Interviewer: The target is the ATP-cone domain of the transcriptional repressor NrdR from Clostridium novyi.

Target sequence: VLVIKRDSNREYFDKTKIINGLVKACQKRPISRVQIDSIADEIEKKMNNDMLTEVKSEYIGELIMEKLKEIDEVSYVRFASVYRQFKDINT

Starting minibinder: SSYPRFLALLKEILKYFMEIEDPKKAKELLDIIQNLIDQYLSYAKIGDEKGAEEAIKTAREKTKEVLA

The two are predicted to dock like this:
């Protein structure tokens, strides 16, 4: 899967980059490495199941935020405020 | 417990941050978010409910000043 960045550069999807971002956002939170790995796996699985060949980085950020909001709202806010991927459905 | 009020305020400030166009005010709101998280959780961890409540109050007051 090819990821289209905000600066229009393209790079292949890298699950490790997702995991590293999640580790940072979940710092000092009661979120296990197993849970972090599971989020990254679910994102990869969803893109494969939907047969996506190209995605915007914003799409991946939205998936991360949706999952974090389910698991730990503080980590969700931390991620959204830093990566600017937060999309309030009603704004 | 003050946790629901903390979360509600945190999400409210995040909404302002995402909507605001002024870069200086956006930076101030981001600082408020980060400080609120750190201060509230530190006080809550040691059971200092007065400190946790003060963190909420301070963040609310600072946010009002930024948006004024």
């Amino acid at each position: 899967v090819l990821v289209i960045k905000r600066d229009s550069n393209r790079e292949y999807f890298d699950k490790t980059k997702i995991i590293n971002g999640l580790v940072k956002a979940c710092q000092k939170r009661p979120i296990s490495r197993v849970q972090i790995d599971s989020i990254a796996d679910e994102i990869e699985k969803k893109m494969n199941n939907d047969m996506l060949t190209e995605v915007k980085s914003e799409y991946i950020g939205e998936l991360i935020m949706e999952k974090l909001k389910e698991i730990d709202e503080v980590s969700y806010v931390r991620f959204a405020s830093v990566y600017r991927q937060f999309k309030d459905i009603n704004t | 417990s003050s946790y629901p009020r903390f979360l509600a305020l945190l999400k409210e400030i995040l909404k302002y941050f995402m909507e605001i166009e002024d870069p200086k005010k956006a930076k101030e709101l981001l600082d408020i978010i980060q400080n609120l998280i750190d201060q509230y959780l530190s006080y809550a961890k040691i059971g200092d409910e007065k400190g946790a409540e003060e963190a909420i109050k301070t963040a609310r007051e600072k946010t009002k000043e930024v948006l004024a």

Designer: Every structure and effect here is a computed prediction, with nothing measured in a lab.

Interviewer: The first trial puts leucine in place of Phe17, in the binder's first helix. Is this variant predicted to be a stronger binder?

Designer: Yes, stronger. The starting design has no reliable placement, whereas Leu17 rests against the target's Ser81 and Arg84, with a backbone hydrogen bond to Arg84. Leucine may fit where the rigid ring cannot. This variant becomes the parent, the design that subsequent changes build on.

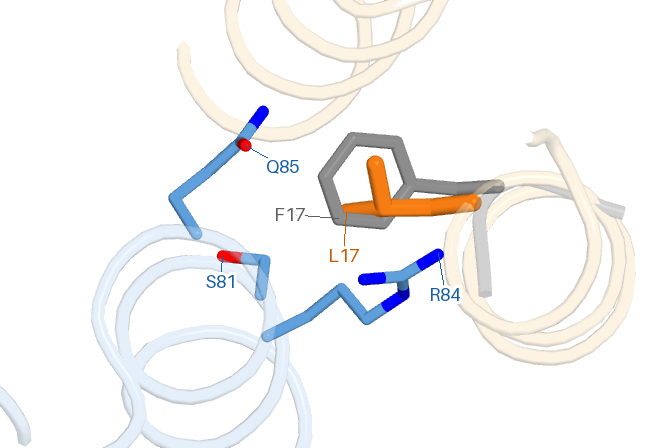
Leucine (orange) in place of Phe17 (gray), with target Ser81, Arg84 and Gln85 in blue. Only one of the repeated predictions is pictured each time, with dashes for its possible hydrogen bonds; the text follows the consensus of the predictions, so the two can differ.

Interviewer: Does tyrosine in place of Phe6, in the same helix, leave predicted affinity intact?

Designer: No, it drops sharply. Phe6 lies against target Val74, but with tyrosine the binder finds no convincing position. The added hydroxyl is probably costly to bury beside a nonpolar side chain.

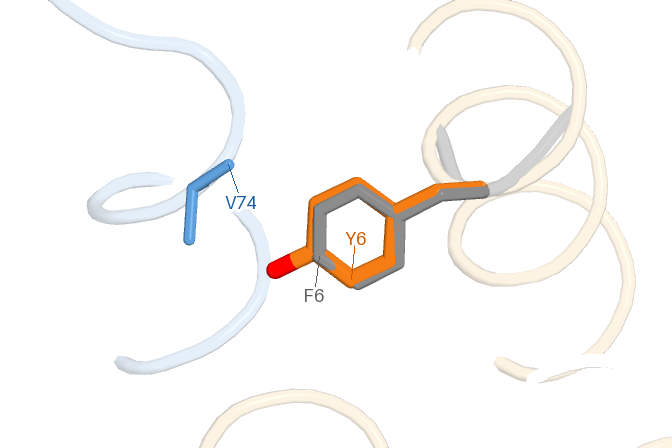
Tyrosine in place of Phe6, overlaid on the parent's pose near target Val74.

Interviewer: Tell me what aspartate in place of Ser42, in the second helix, does to modelled affinity.

Designer: Raises it greatly. Serine has no consistent partner, while Asp42 forms a salt bridge with target Lys28. That charge pair may settle the whole interface, since binder Leu10 now meets target Val74 and binder Gln34 hydrogen-bonds to target Ser81. This is the new parent.

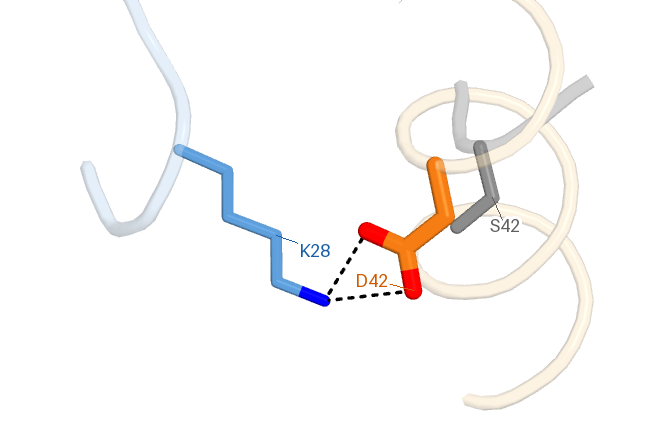
Aspartate in place of Ser42, with target Lys28.

Interviewer: With valine in place of Leu14, in the first helix, is binding expected to be stronger?

Designer: No, far weaker. Leu14 nestles among the target's Tyr76, Val77, Ala80 and Ser81, and the valine variant cannot be placed reliably. Valine is shorter and less suited to helices, so it probably underfills this patch.

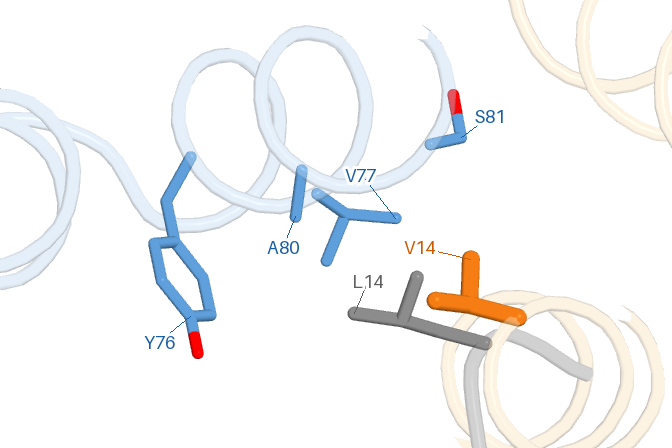
Valine in place of Leu14, with target Tyr76, Val77, Ala80 and Ser81.

Interviewer: Does computed affinity survive lysine in place of Leu41, in the second helix?

Designer: No, it falls steeply. Leu41 leans on target Lys28, and with lysine no dependable binding arrangement emerges. A positive charge is probably repelled by the target's Lys28 and Arg29.

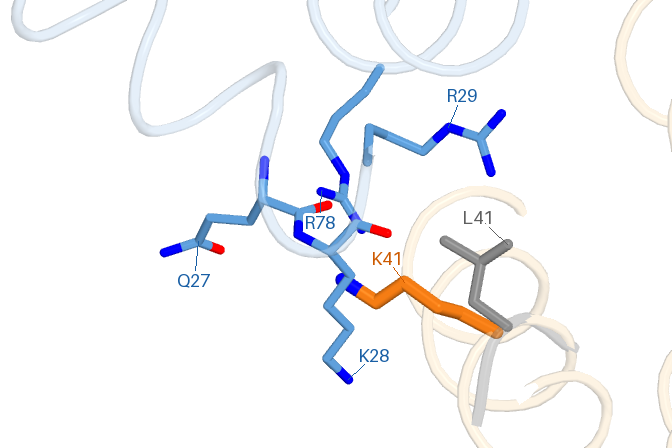
Lysine in place of Leu41, overlaid on the parent's pose near target Gln27, Lys28, Arg29 and Arg78.

Interviewer: What does asparagine in place of Leu7, in the first helix, do to predicted affinity?

Designer: Lowers it greatly. Leucine's packing against target Glu73 gives way to a hydrogen bond, and binder Met18 loses touch with target Ala80. The bond apparently cannot repay the lost nonpolar surface, and asparagine may also weaken the helix.

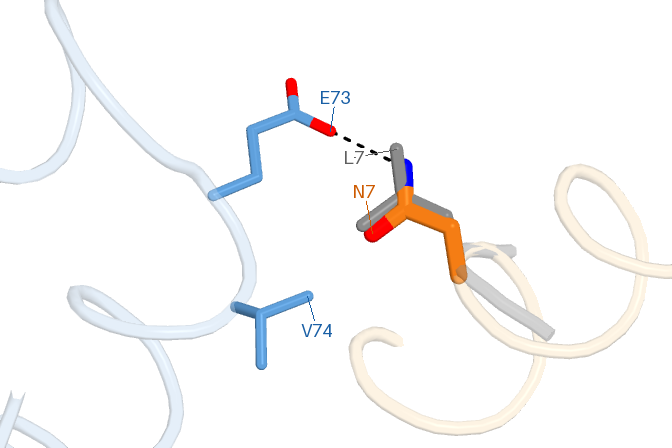
Asparagine in place of Leu7, with target Glu73 and Val74.

Interviewer: Does isoleucine in place of Leu17 make a stronger binder in the predictions?

Designer: No, it binds about as well. Isoleucine keeps touching target Arg84, without the backbone hydrogen bond, and trades Ser81 for Gln85, while packing shifts elsewhere. Either aliphatic side chain seems to fit, and the parent keeps leucine.

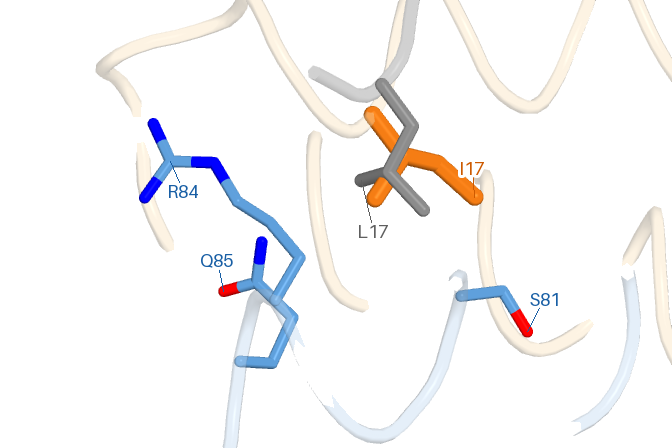
Isoleucine in place of Leu17, with target Ser81, Arg84 and Gln85.

Interviewer: Does glutamate in place of Lys11, in the first helix, leave modelled affinity intact?

Designer: No, it drops a long way. Lys11 forms a salt bridge with target Glu73. Glutamate puts a negative charge against that same acid, so repulsion is the likely cause. Binder Leu10 also loses target Val74.

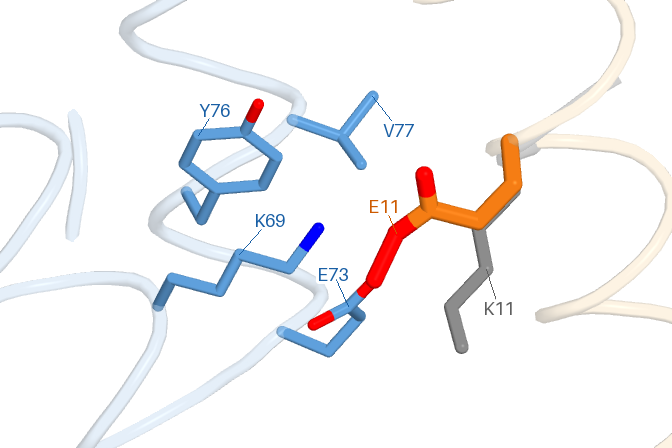
Glutamate in place of Lys11, with target Lys69, Glu73, Tyr76 and Val77.

Interviewer: Tell me what valine in place of Tyr3, early in the first helix, does to expected affinity.

Designer: Lowers it sharply. Tyr3 reaches target Val74, whereas valine makes no lasting contact, and binder Leu7 parts from target Glu73. This end of the helix may need a long side chain to hold it down.

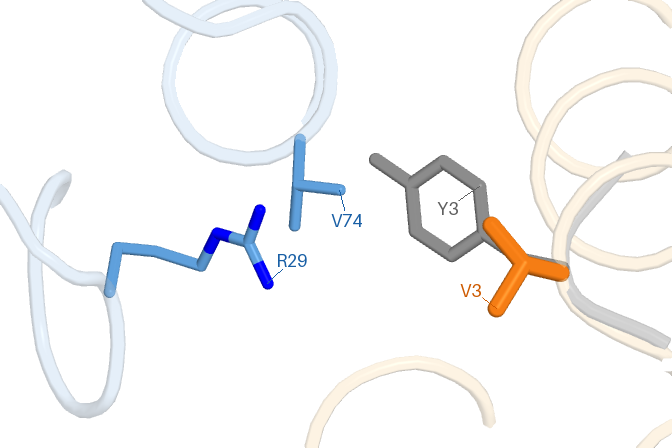
Valine in place of Tyr3, with target Arg29 and Val74.

Interviewer: Is the variant with phenylalanine in place of Leu30, in the second helix, predicted to be a stronger binder?

Designer: Yes, stronger, and it becomes the parent. Both side chains touch the target's Ser81, Val82 and Gln85, so the contacts alone don't explain the gain. The broader ring may cover that surface more fully.

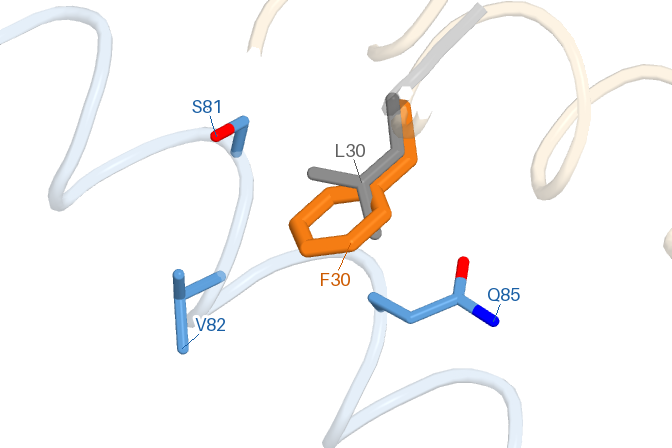
Phenylalanine in place of Leu30, with target Ser81, Val82 and Gln85.

Interviewer: Does serine in place of Ala26, in the same helix, preserve computed affinity?

Designer: Yes, it is essentially intact. Alanine only grazes target Gln85, while serine hydrogen-bonds to it. That bond may simply replace one with water. The parent keeps alanine.

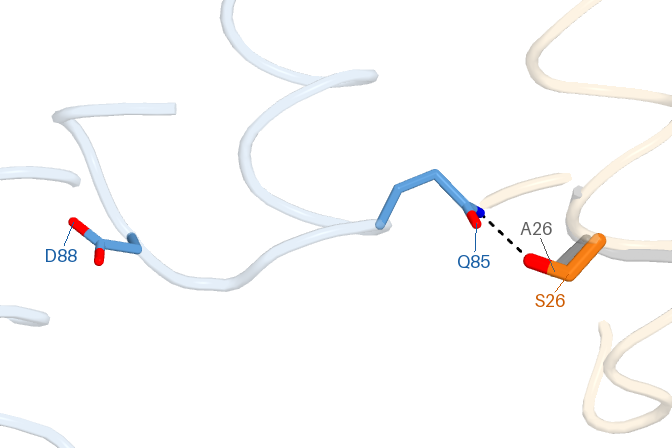
Serine in place of Ala26, with target Gln85 and Asp88.

Interviewer: Next door, what does asparagine in place of Lys27 do to predicted affinity?

Designer: Leaves it about unchanged. Again a faint contact with target Gln85 becomes a hydrogen bond, perhaps too exposed to add much. Lysine stays.

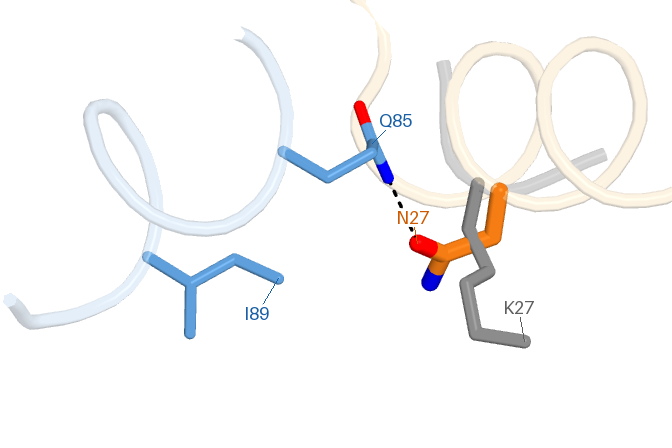
Asparagine in place of Lys27, with target Gln85 and Ile89.

Interviewer: Is modelled binding stronger with alanine in place of Ile33, midway along the second helix?

Designer: No, much weaker. Ile33 sits against target Ser81, while alanine has no steady hold on the target. Losing that bulk probably leaves a gap, and may loosen the binder's own core.

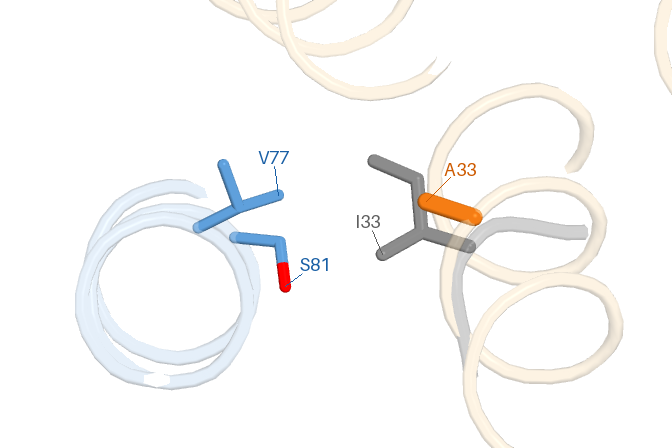
Alanine in place of Ile33, with target Val77 and Ser81.

Interviewer: One turn along, does arginine in place of Ile37 leave expected affinity intact?

Designer: No, it drops heavily. Ile37 presses against target Val74 and Arg78. With arginine the binder sits differently, and Arg37 touches the target's Gln85 and Ile89, hydrogen-bonds to the Gln85 backbone and forms a salt bridge with Asp88. The original site presumably cannot accommodate a long, positive side chain.

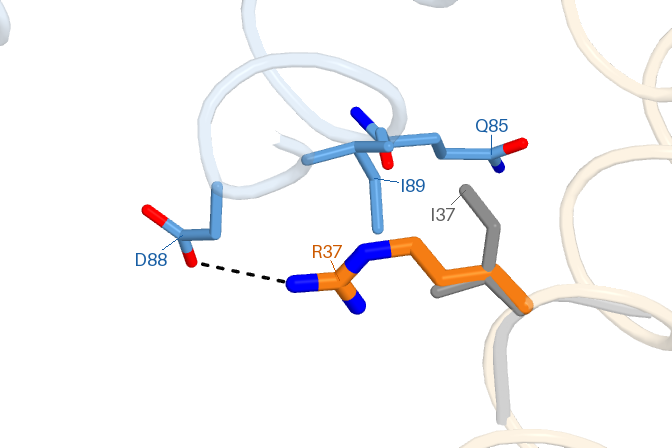
Arginine in place of Ile37, with the parent overlaid on the new pose near target Gln85, Asp88 and Ile89.

Interviewer: Tell me what histidine in place of Lys11 does to computed affinity.

Designer: Lowers it. The salt bridge disappears, and histidine merely brushes target Glu73 and Val77. Binder Tyr3 and Leu7 also lose target Val74 and Glu73, respectively. Histidine is mostly neutral, so together with the glutamate trial this suggests that losing the positive charge hurts and reversing it hurts more.

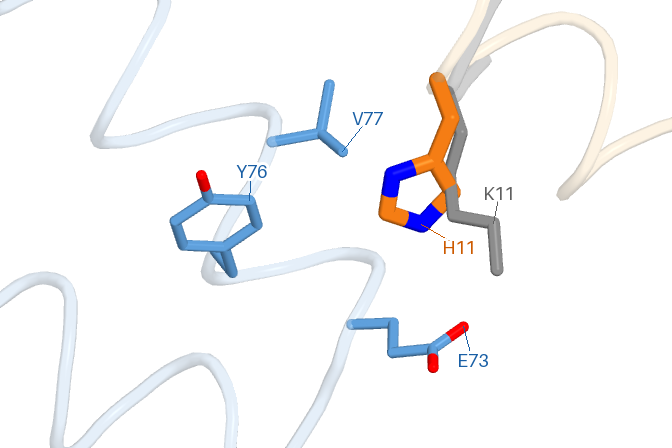
Histidine in place of Lys11, with target Glu73, Tyr76 and Val77.

Interviewer: Is methionine in place of Gln34, in the second helix, predicted to strengthen binding?

Designer: No, it binds about as well. The hydrogen bond to target Ser81 is exchanged for packing against target Arg78, and binder Leu14 also loses Ser81. Gains and losses may cancel, and the parent keeps glutamine.

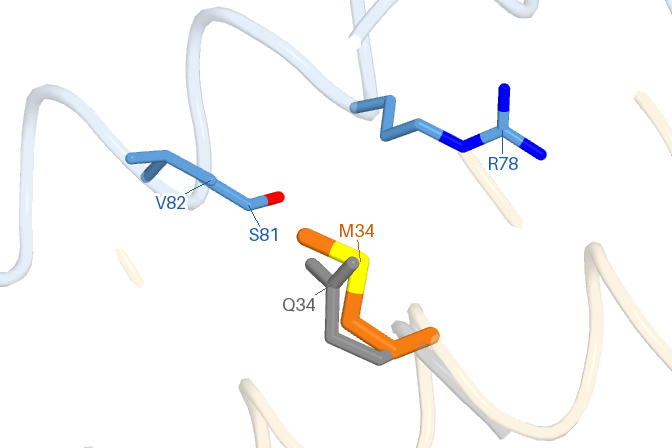
Methionine in place of Gln34, with target Arg78, Ser81 and Val82.

Interviewer: Does modelled affinity hold with tyrosine in place of Leu41?

Designer: No, it drops. In this parent Leu41 touches both target Lys28 and Arg29, but tyrosine keeps only Lys28. New contacts from binder Ile33, Gln34 and Asp38 to target Val77, Arg78 and Lys28, respectively, do not rescue it. Given the lysine trial too, this spot seems to prefer a compact nonpolar side chain.

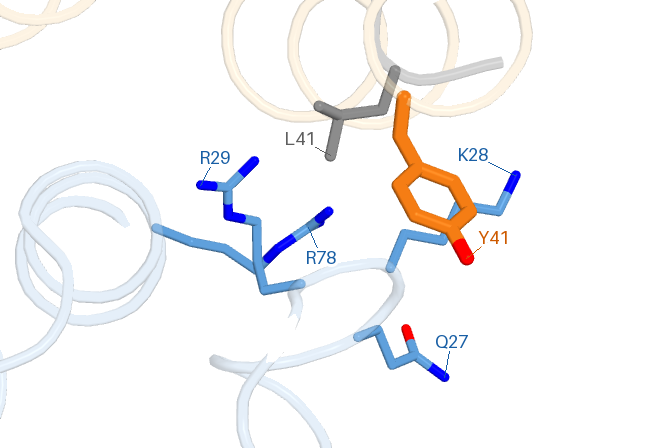
Tyrosine in place of Leu41, with target Gln27, Lys28, Arg29 and Arg78.

Interviewer: What does methionine in place of Phe6 do to predicted affinity?

Designer: Leaves it roughly unchanged, although methionine only skims target Val74, binder Leu10 loses that residue, and binder Leu41 loses target Lys28. Set beside the tyrosine trial, this suggests that being nonpolar matters more here than having a ring. Phenylalanine stays.

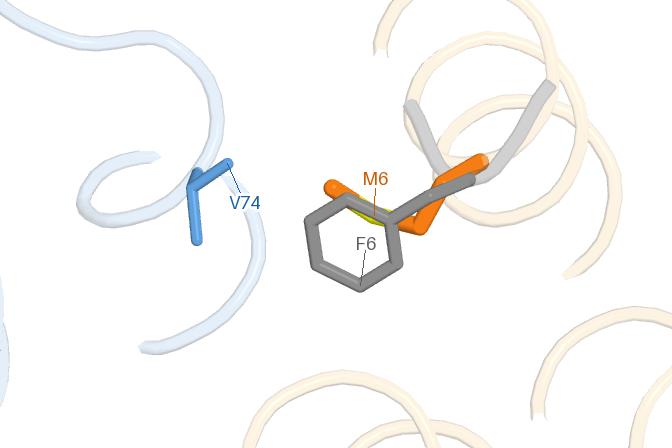
Methionine in place of Phe6, with target Val74.

Interviewer: Is the variant with valine in place of Ile20, in the binder's loop, expected to bind more strongly?

Designer: No, about equally. Both make a backbone hydrogen bond to target Arg84, which probably depends little on the side chain. The change is not kept.

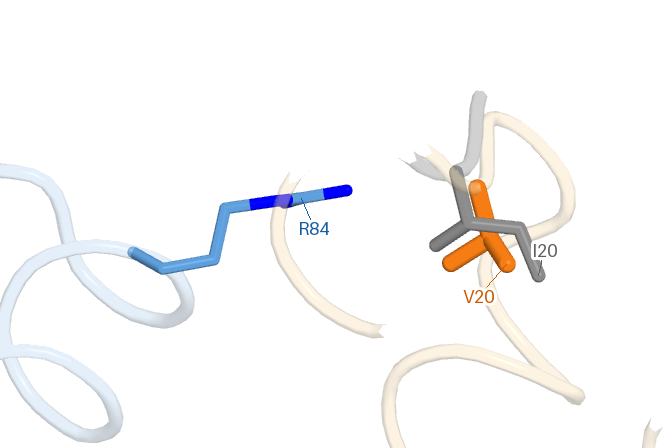
Valine in place of Ile20, with target Arg84.

Interviewer: Which design comes out best overall?

Designer: The one with leucine in place of Phe17, phenylalanine in place of Leu30 and aspartate in place of Ser42. It is predicted to bind far better than the start, with a confidently modelled interface.

Its sequence: SSYPRFLALLKEILKYLMEIEDPKKAKELFDIIQNLIDQYLDYAKIGDEKGAEEAIKTAREKTKEVLA

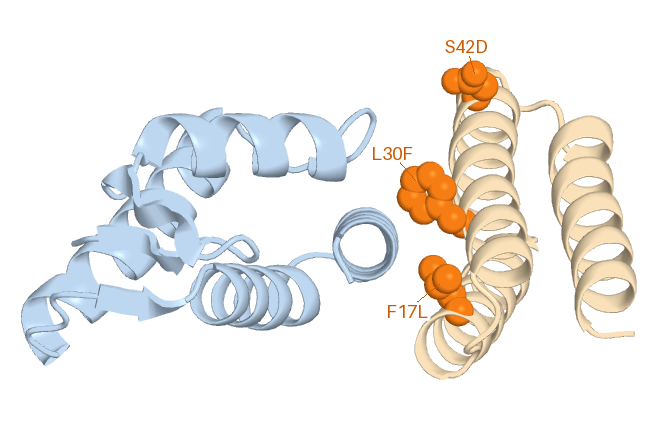
The final complex, with the target pale blue, the binder pale orange and the changed side chains Leu17, Phe30 and Asp42 as orange spheres.

Interviewer: So what does this target want from a binder?

Designer: The predictions favor substantial, largely nonpolar side chains along the target's helical stretch from Glu73 to Gln85. The binder's Tyr3, Phe6, Leu10 and Ile37 gather around target Val74, with Leu7 against target Glu73. Its Leu14, Leu17, Met18, Phe30 and Ile33 cover the surface around target Ala80 and Ser81. Position 17 does best with an aliphatic side chain, position 30 with an aromatic ring, and position 41, against the target's loop, with leucine.

They also favor complementary charges: binder Lys11 with target Glu73, and binder Asp42 with target Lys28. Binder Asp38 pairs with target Arg78 too, though no trial tests it.

They argue against shrinking binder positions 3, 14 or 33, adding polarity at 6 or 7, placing positive charge at 37 or 41, or removing it from 11. Extra hydrogen bonds to target Gln85 bring no clear predicted gain.